# Editing a minibinder against holo-[acyl-carrier-protein] synthase

A tyrosine beside a short loop marks one end of this site on holo-[acyl-carrier-protein] synthase, a surface made mostly of β-strands. A 90-residue minibinder met it with a helix and several strands of its own. Nothing here was measured: the structures and every effect on binding were computed.

Target sequence: MIVGLGTDIVEIERIEQKVPQAGDHEALAKCRLAKRVLTESEMAIFVASSKPGRYLAKRFAAKEAAAKALGTGIGRGVSFQHIEISNDANGAPQVNFSGGAAERLALLSGVRGHLSIADEKHYATATVILES

Starting binder: GRRRFELYFDEGKNSKIEIRESKSSIRFIFETKFFAFEINVEYNKDDIQVAVTFLRPPKSKKDLKIAALQARAIVKVLKRLVDDDDDDDD

Backbone model:
Amino acid sequence: MIVGLGTDIVEIERIEQKVPQAGDHEALAKCRLAKRVLTESEMAIFVASSKPGRYLAKRFAAKEAAAKALGTGIGRGVSFQHIEISNDANGAPQVNFSGGAAERLALLSGVRGHLSIADEKHYATATVILES
Amino acid sequence: GRRRFELYFDEGKNSKIEIRESKSSIRFIFETKFFAFEINVEYNKDDIQVAVTFLRPPKSKKDLKIAALQARAIVKVLKRLVDDDDDDDD
Repeated sequence: MIVGLGTDIVEIERIEQKVPQAGDHEALAKCRLAKRVLTESEMAIFVASSKPGRYLAKRFAAKEAAAKALGTGIGRGVSFQHIEISNDANGAPQVNFSGGAAERLALLSGVRGHLSIADEKHYATATVILES
Repeated sequence: GRRRFELYFDEGKNSKIEIRESKSSIRFIFETKFFAFEINVEYNKDDIQVAVTFLRPPKSKKDLKIAALQARAIVKVLKRLVDDDDDDDD
């Protein structure tokens, strides 16, 4: 049973304007937007990425979509740090909830989330469905 | 069963979603100020069929690109939802 759904779309250039160049690992590690949005494990991937701005844009869209699926958006006890995006053995994106996001998921009787991310030259979008 | 969701994005960009599920199908309606589309997913053990239809087509090339991108992302997640190889114990 579907208990939550969220989607988001972001213009990639708006994120890229705030992100240092690929390869500048020290500047990337200090990026304020990335530190706000990414978990520690995601930050490691971001710093090593050949396209860090696009990586961040996709994670931003995914976490916004996940928070909307929880019914709160980012805020009201749900933060970016409570939502972690990883990949399964087949490379498909996975969404994992902790802290306030996990508490909200439990209130919905949700047991798992399904995530898709799609991008093109200018936009990235993500959709999350929560299942009980 | 039938589910309705109202999603709020950036100021002035609200979206409405209606989902109707059956044993073998999902009807997904996505509506914004600028466009609306329907995704019909029909499936069985052997096949997944997807149709995307505009209910209210976008009036600009920009909105068409946005709609196509969002429909593509939604189709991907709907396919994963119904392509369930989780063993359903008898």

Each candidate was built from the parent sequence, meaning the best design so far, and compared with it. Residues belong to the binder unless marked as the target's.

## I19V + K65R + D90Q

I19 rested against target I2, while K65 and D90 had no lasting contacts. The edits were predicted to be tolerated, and the parent sequence stayed. R65 formed a salt bridge with target E120, but V19 only grazed target I2 and L5, so a gain and a loss may have cancelled.

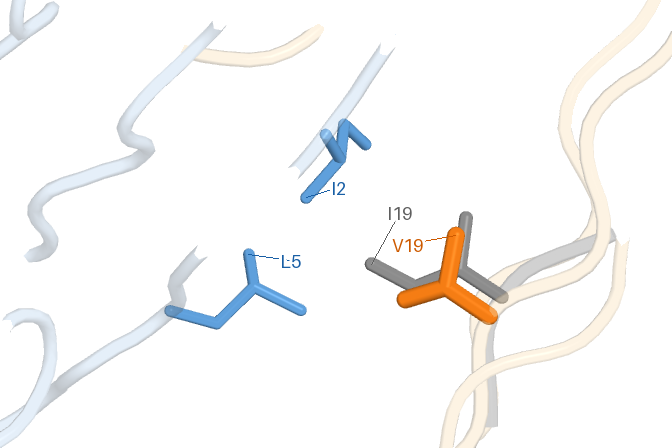
I19V beside target I2 and L5, with the old side chain gray, the new one orange and target residues blue. These views use one predicted model apiece and draw its polar contacts as dashes; the text goes by what most predictions agree on, which may be fewer bonds.

## F9A + R80K + L81Y

F9 touched target T7 and K68, R80 hydrogen-bonded to the backbone of target P93 and L115, and L81 met target I2. This candidate ranked higher and became the parent sequence.

A9 lost its contacts, and K80 kept the backbone bonds. Y81 bonded to the backbone of target M1 and lay against target M1, I2, H114 and E131. A large ring with a polar tip plausibly suited this mixed patch, although L81Y was never tested alone.

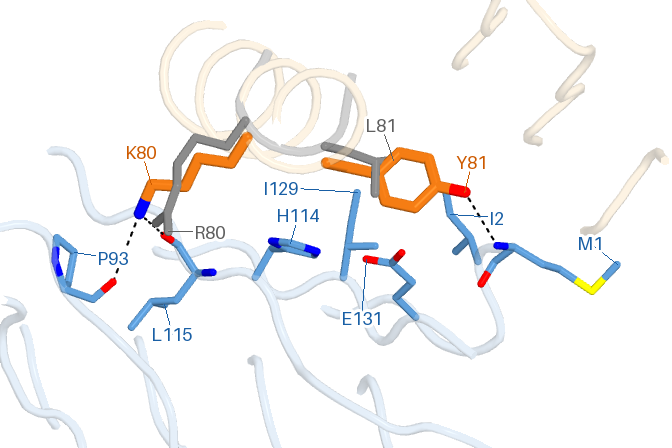
L81Y and R80K with target M1, I2, P93, H114, L115, I129 and E131.

## L78F + D84S

L78 contacted target I129, and D84 leaned on target H114. The modelled interface improved, and both edits were carried forward. F78 spanned target L5 and I129, while S84 hydrogen-bonded to target H114 and E131. Replacing a carboxylate with a hydroxyl near that glutamate may have relieved repulsion.

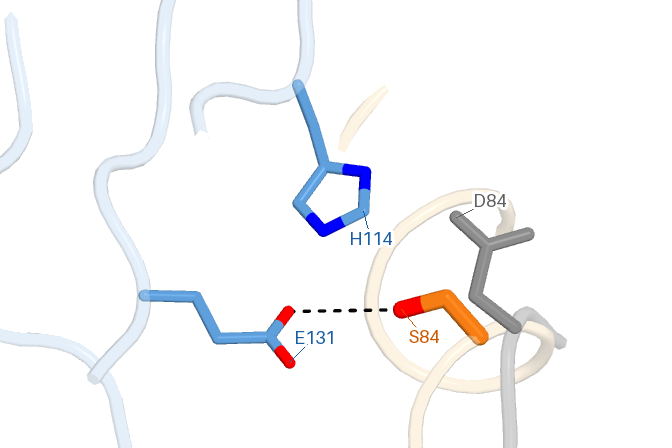
D84S with target H114 and E131.

## K62R + Q70F + I74L

K62 brushed target Y123, Q70 lay on target I9 and T125, and I74 sat against target T127. The predicted effect was negative, so the edits were dropped. R62 hydrogen-bonded to target Y123, F70 added target T7 and D8, and L74 kept its partner. These richer contacts did not explain the decline.

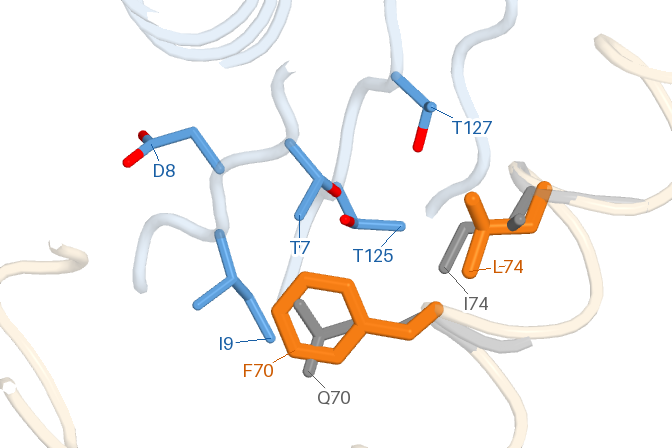
Q70F and I74L with target T7, D8, I9, T125 and T127.

## E21F + I26R + L69Q

E21 bonded to the backbone of target I2, a residue that I26 grazed. L69 nestled among target A118, D119, E120, Y123 and T125. The combination was predicted to be severely damaging and was discarded. The binder could no longer be placed reliably, leaving no contacts to inspect. Making two hydrophobic positions polar may have disrupted packing.

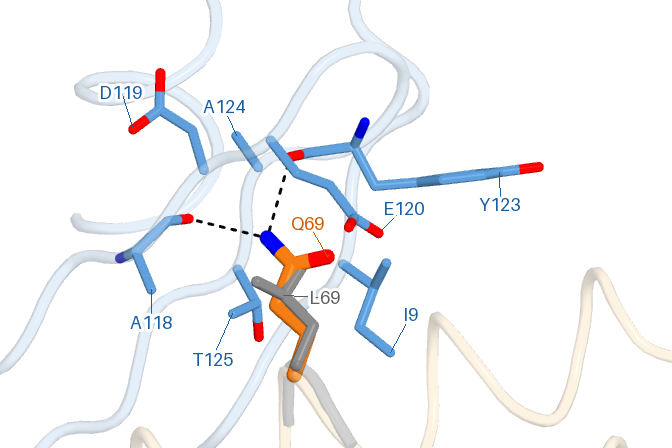
L69Q with target I9, A118, D119, E120, Y123, A124 and T125.

## I66Y + I74L

I66 touched target I9 and Y123, and I74 met target T127. The pair ranked far lower and was set aside. Y66 lost target Y123, L74 added target L5, and Q70 traded its packing for hydrogen bonds. Perhaps the bulky tyrosine changed how the helix sat, but I74L, now present in two lower-ranked candidates, was also suspect.

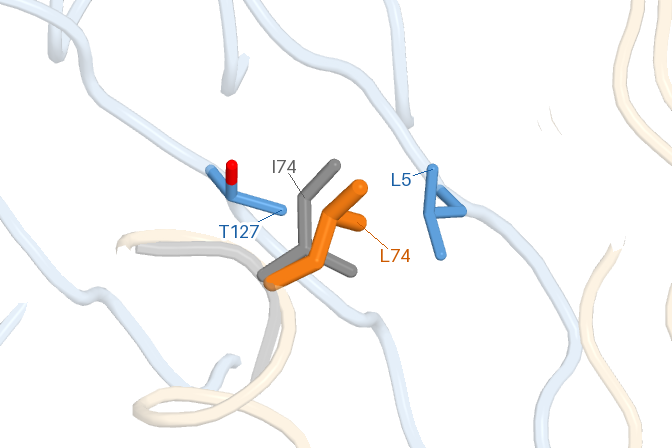
I74L with target L5 and T127.

## I19L + E21Q + L69H

I19 skimmed target I2 and L5, E21 bonded to the backbone of target I2, and L69 covered the patch around target A118. The modelled interface deteriorated sharply, and nothing was kept. L19 and Q21 both contacted target I2, but H69 lost target E120 and Y123, and I66 and Q70 also lost packing. A flat, polar ring was probably a poor substitute for leucine.

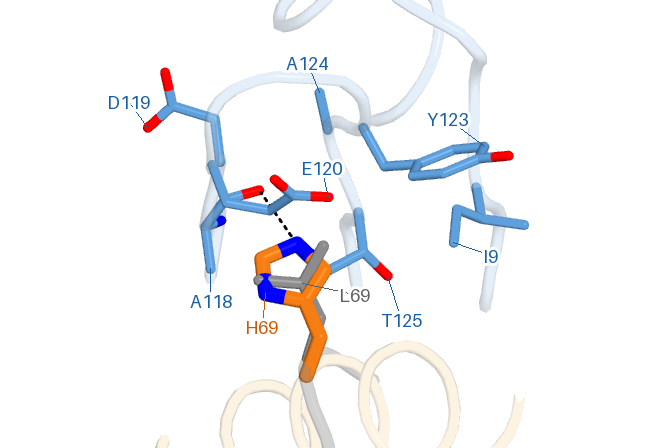
L69H with target I9, A118, D119, E120, Y123, A124 and T125.

## L69Y + S84D

L69 occupied that same patch, and S84 bonded to target H114 and E131. The edits were computed to be strongly unfavorable and were rejected. Y69 bonded to the backbone of target D119 but lost target Y123 and T125, while D84 held no stable contact. A poorly fitting ring, the restored negative charge, or both could have been responsible.

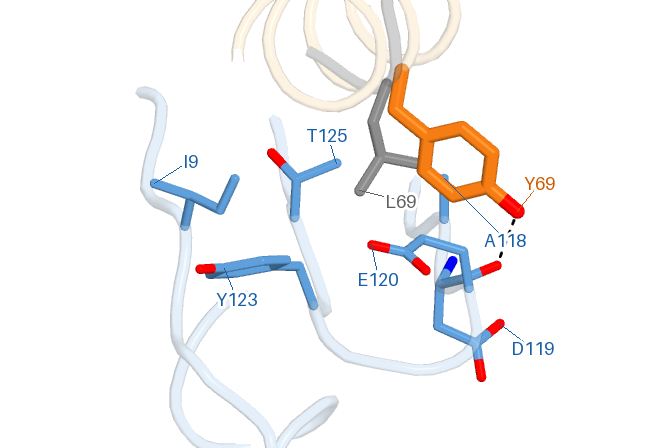
L69Y with target I9, A118, D119, E120, Y123 and T125.

## K65R + Q70Y + F78L

K65 had no regular partner, Q70 touched target I9 and T125, and F78 spanned target L5 and I129. The candidate ranked about level, leaving the parent sequence in place. R65 paired with target E120, Y70 lay on target T7 and I9, and L78 lost target L5. An aromatic residue at position 70 could evidently be accommodated, at least in this combination.

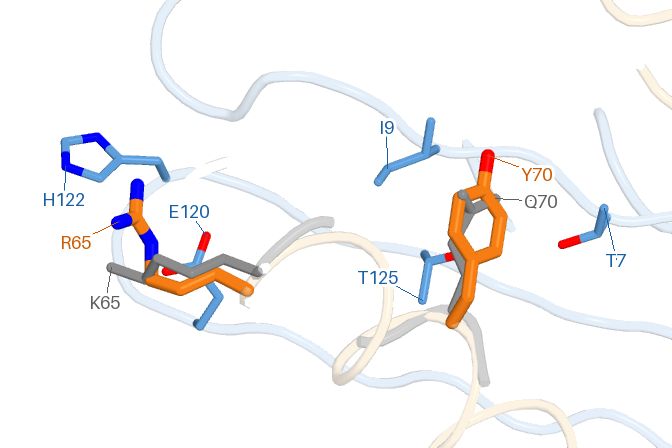
Q70Y and K65R with target T7, I9, E120, H122 and T125.

## L7A + E11R + F78Y

L7 had no persistent contact by this point, E11 formed a salt bridge with target R14, and F78 met target L5 and I129. These edits were predicted to be damaging and were not retained. A7 made a backbone hydrogen bond to target K68, R11 lost the salt bridge, and Y78 exchanged target L5 for I2. The charge reversal may have contributed, as may E21 losing its hold on target I2.

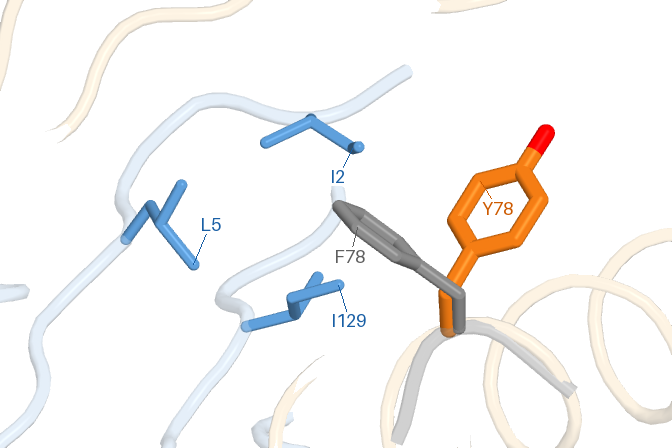
F78Y with target I2, L5 and I129.

## F28H + F30Y

F28 pressed on target L5, and F30 on target T7. The predicted effect was strongly negative, and the parent sequence stood. H28 kept its partner and Y30 bonded to the backbone of target L5, but the binder shifted and I17 lost that leucine. The added polarity likely suited this packed surface poorly.

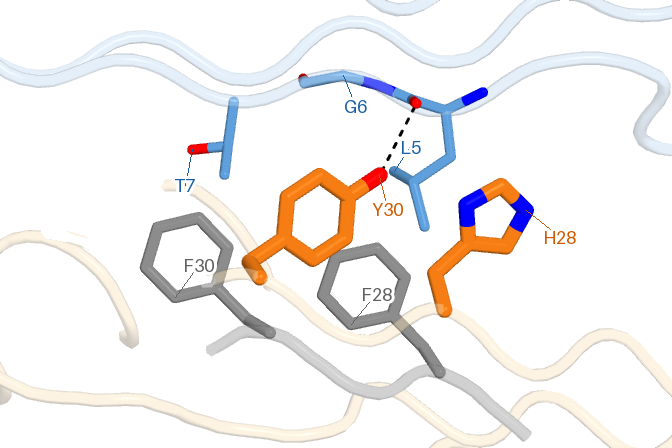
F28H and F30Y with target L5, G6 and T7, the old binder superimposed on the new pose.

## K62S + Q70E + K80Y

K62 grazed target Y123, Q70 rested on target I9 and T125, and K80 bonded to the backbone of target P93 and L115. This candidate ranked much lower and was dropped. S62 had no lasting contact, E70 hydrogen-bonded to target T7 and T125, and Y80 lay against target A92, P93, L115 and S116. Losing lysine's backbone bonds and placing an acid in the interface were both plausible costs.

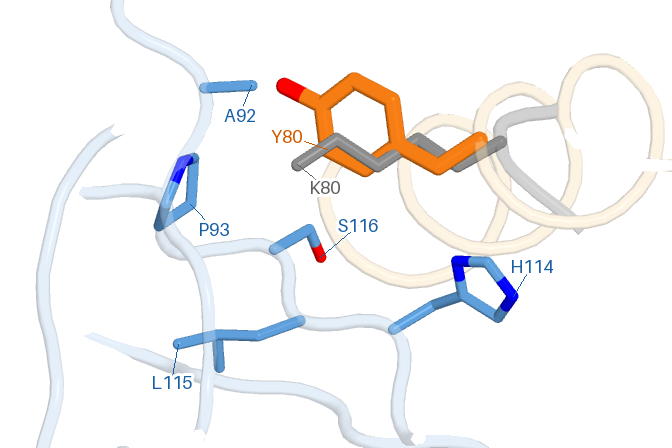
K80Y with target A92, P93, H114, L115 and S116.

## D47E + K65R + V77A

Neither D47 nor K65 engaged the target consistently, whereas V77 touched target H114, L115, T127 and I129. The set was predicted to be advantageous and entered the parent sequence.

E47 remained unengaged, R65 paired with target E120, and A77 kept only target T127 and I129. K76 gained a bond to the backbone of target I117, and F78 reached target I2. Since K65R had also appeared in neutral candidates, the smaller alanine may have helped by letting the helix settle, though it was not isolated.

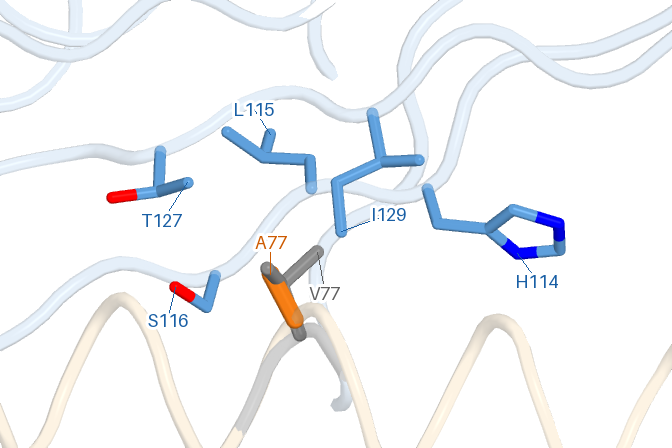
V77A with target H114, L115, S116, T127 and I129.

## L7M + D10S + F78L

L7 lacked a stable partner, D10 brushed target K68, and F78 touched target I2, L5 and I129. The result was computed to be unfavorable and was not adopted. M7 reached target L5, G6 and K68, S10 hydrogen-bonded to target D8, and L78 kept only target I129. The contacts alone did not reveal which edit was costly.

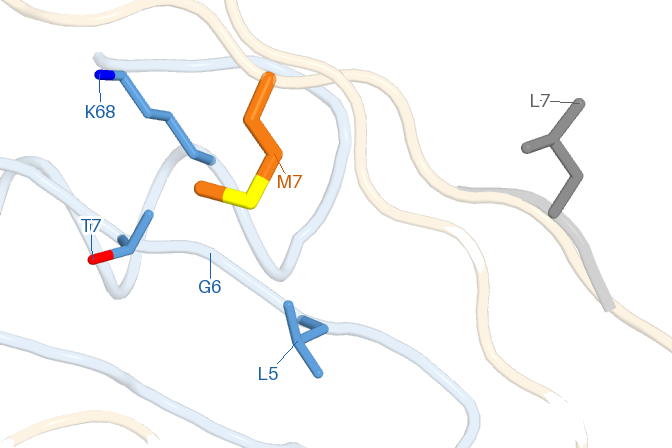
L7M with target L5, G6, T7 and K68, the old binder superimposed on the new pose.

## N14R + F28L + F78L

N14 had no regular contact, F28 met target L5, and F78 touched target I2, L5 and I129. The predicted effect was neutral, so the parent sequence remained. R14 found no partner, L28 only skimmed target L5, and L78 retained target I129. Neither ring seemed essential when its replacement stayed hydrophobic.

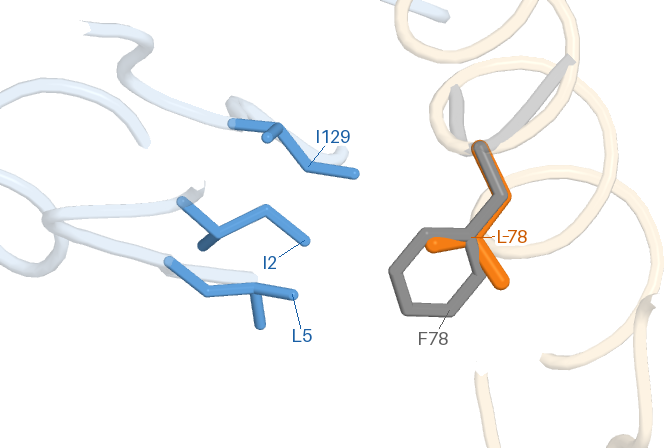
F78L with target I2, L5 and I129.

## L7M + D10S

L7 again started without a stable contact, and D10 lightly touched target K68. The modelled interface deteriorated greatly, and the pair was discarded. M7 met target G6 and T7, and S10 bonded to target D8 and I9, but E21 lost its backbone bond and Q70 its packing. The new strand contacts may have displaced more useful ones. With F78 intact here, F78L was not needed to explain this pair's earlier decline.

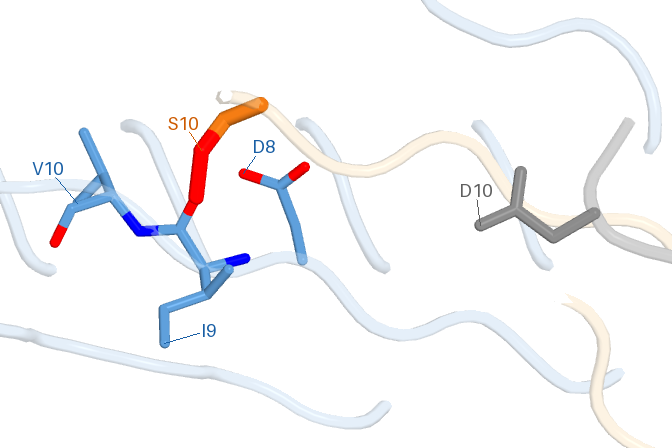
D10S with target D8, I9 and V10, the old binder superimposed on the new pose.

## The resulting design

The best design carried F9A + D47E + K65R + V77A + L78F + R80K + L81Y + D84S. It ranked far higher than the start, and its interface was confidently predicted.

Final binder: GRRRFELYADEGKNSKIEIRESKSSIRFIFETKFFAFEINVEYNKDEIQVAVTFLRPPKSKKDLRIAALQARAIVKAFKKYVDSDDDDDD

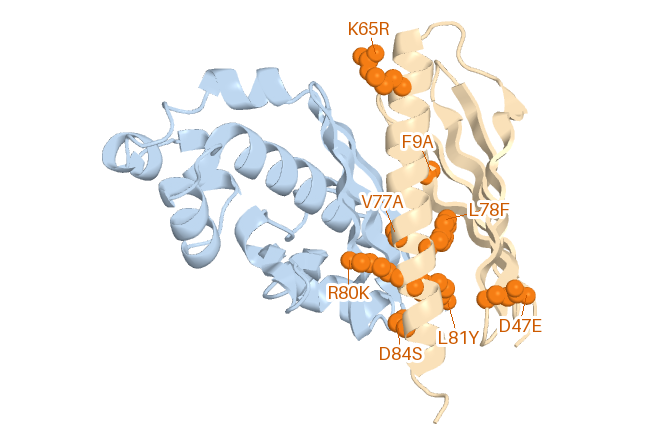
The final complex, with the target pale blue, the binder pale orange and side chains that differ from the start as orange spheres.

## What this target wants

The predictions favored a closely fitting binder helix, with aliphatic I66 and L69 beside target Y123 and I74 on target T127. Farther along, they favored a small residue at 77, a hydrogen-bond donor at 80 for the target backbone, tyrosine at 81 by the target's N-terminus, and neutral serine at 84 near target E131. R65 complemented target E120, though that salt bridge did not guarantee a gain. Nonpolar side chains at 28, 30 and 78 suited the surface around target L5, T7 and I129, with leucine tolerated at 28 and 78.

The predictions disfavored candidates with polar or aromatic replacements for L69, polar rings at 28 and 30, acids at 70 or 84, or L7M + D10S. Because edits came in groups, these preferences remain inferences. Extra contacts often accompanied a lower ranking, so check what each new contact displaces.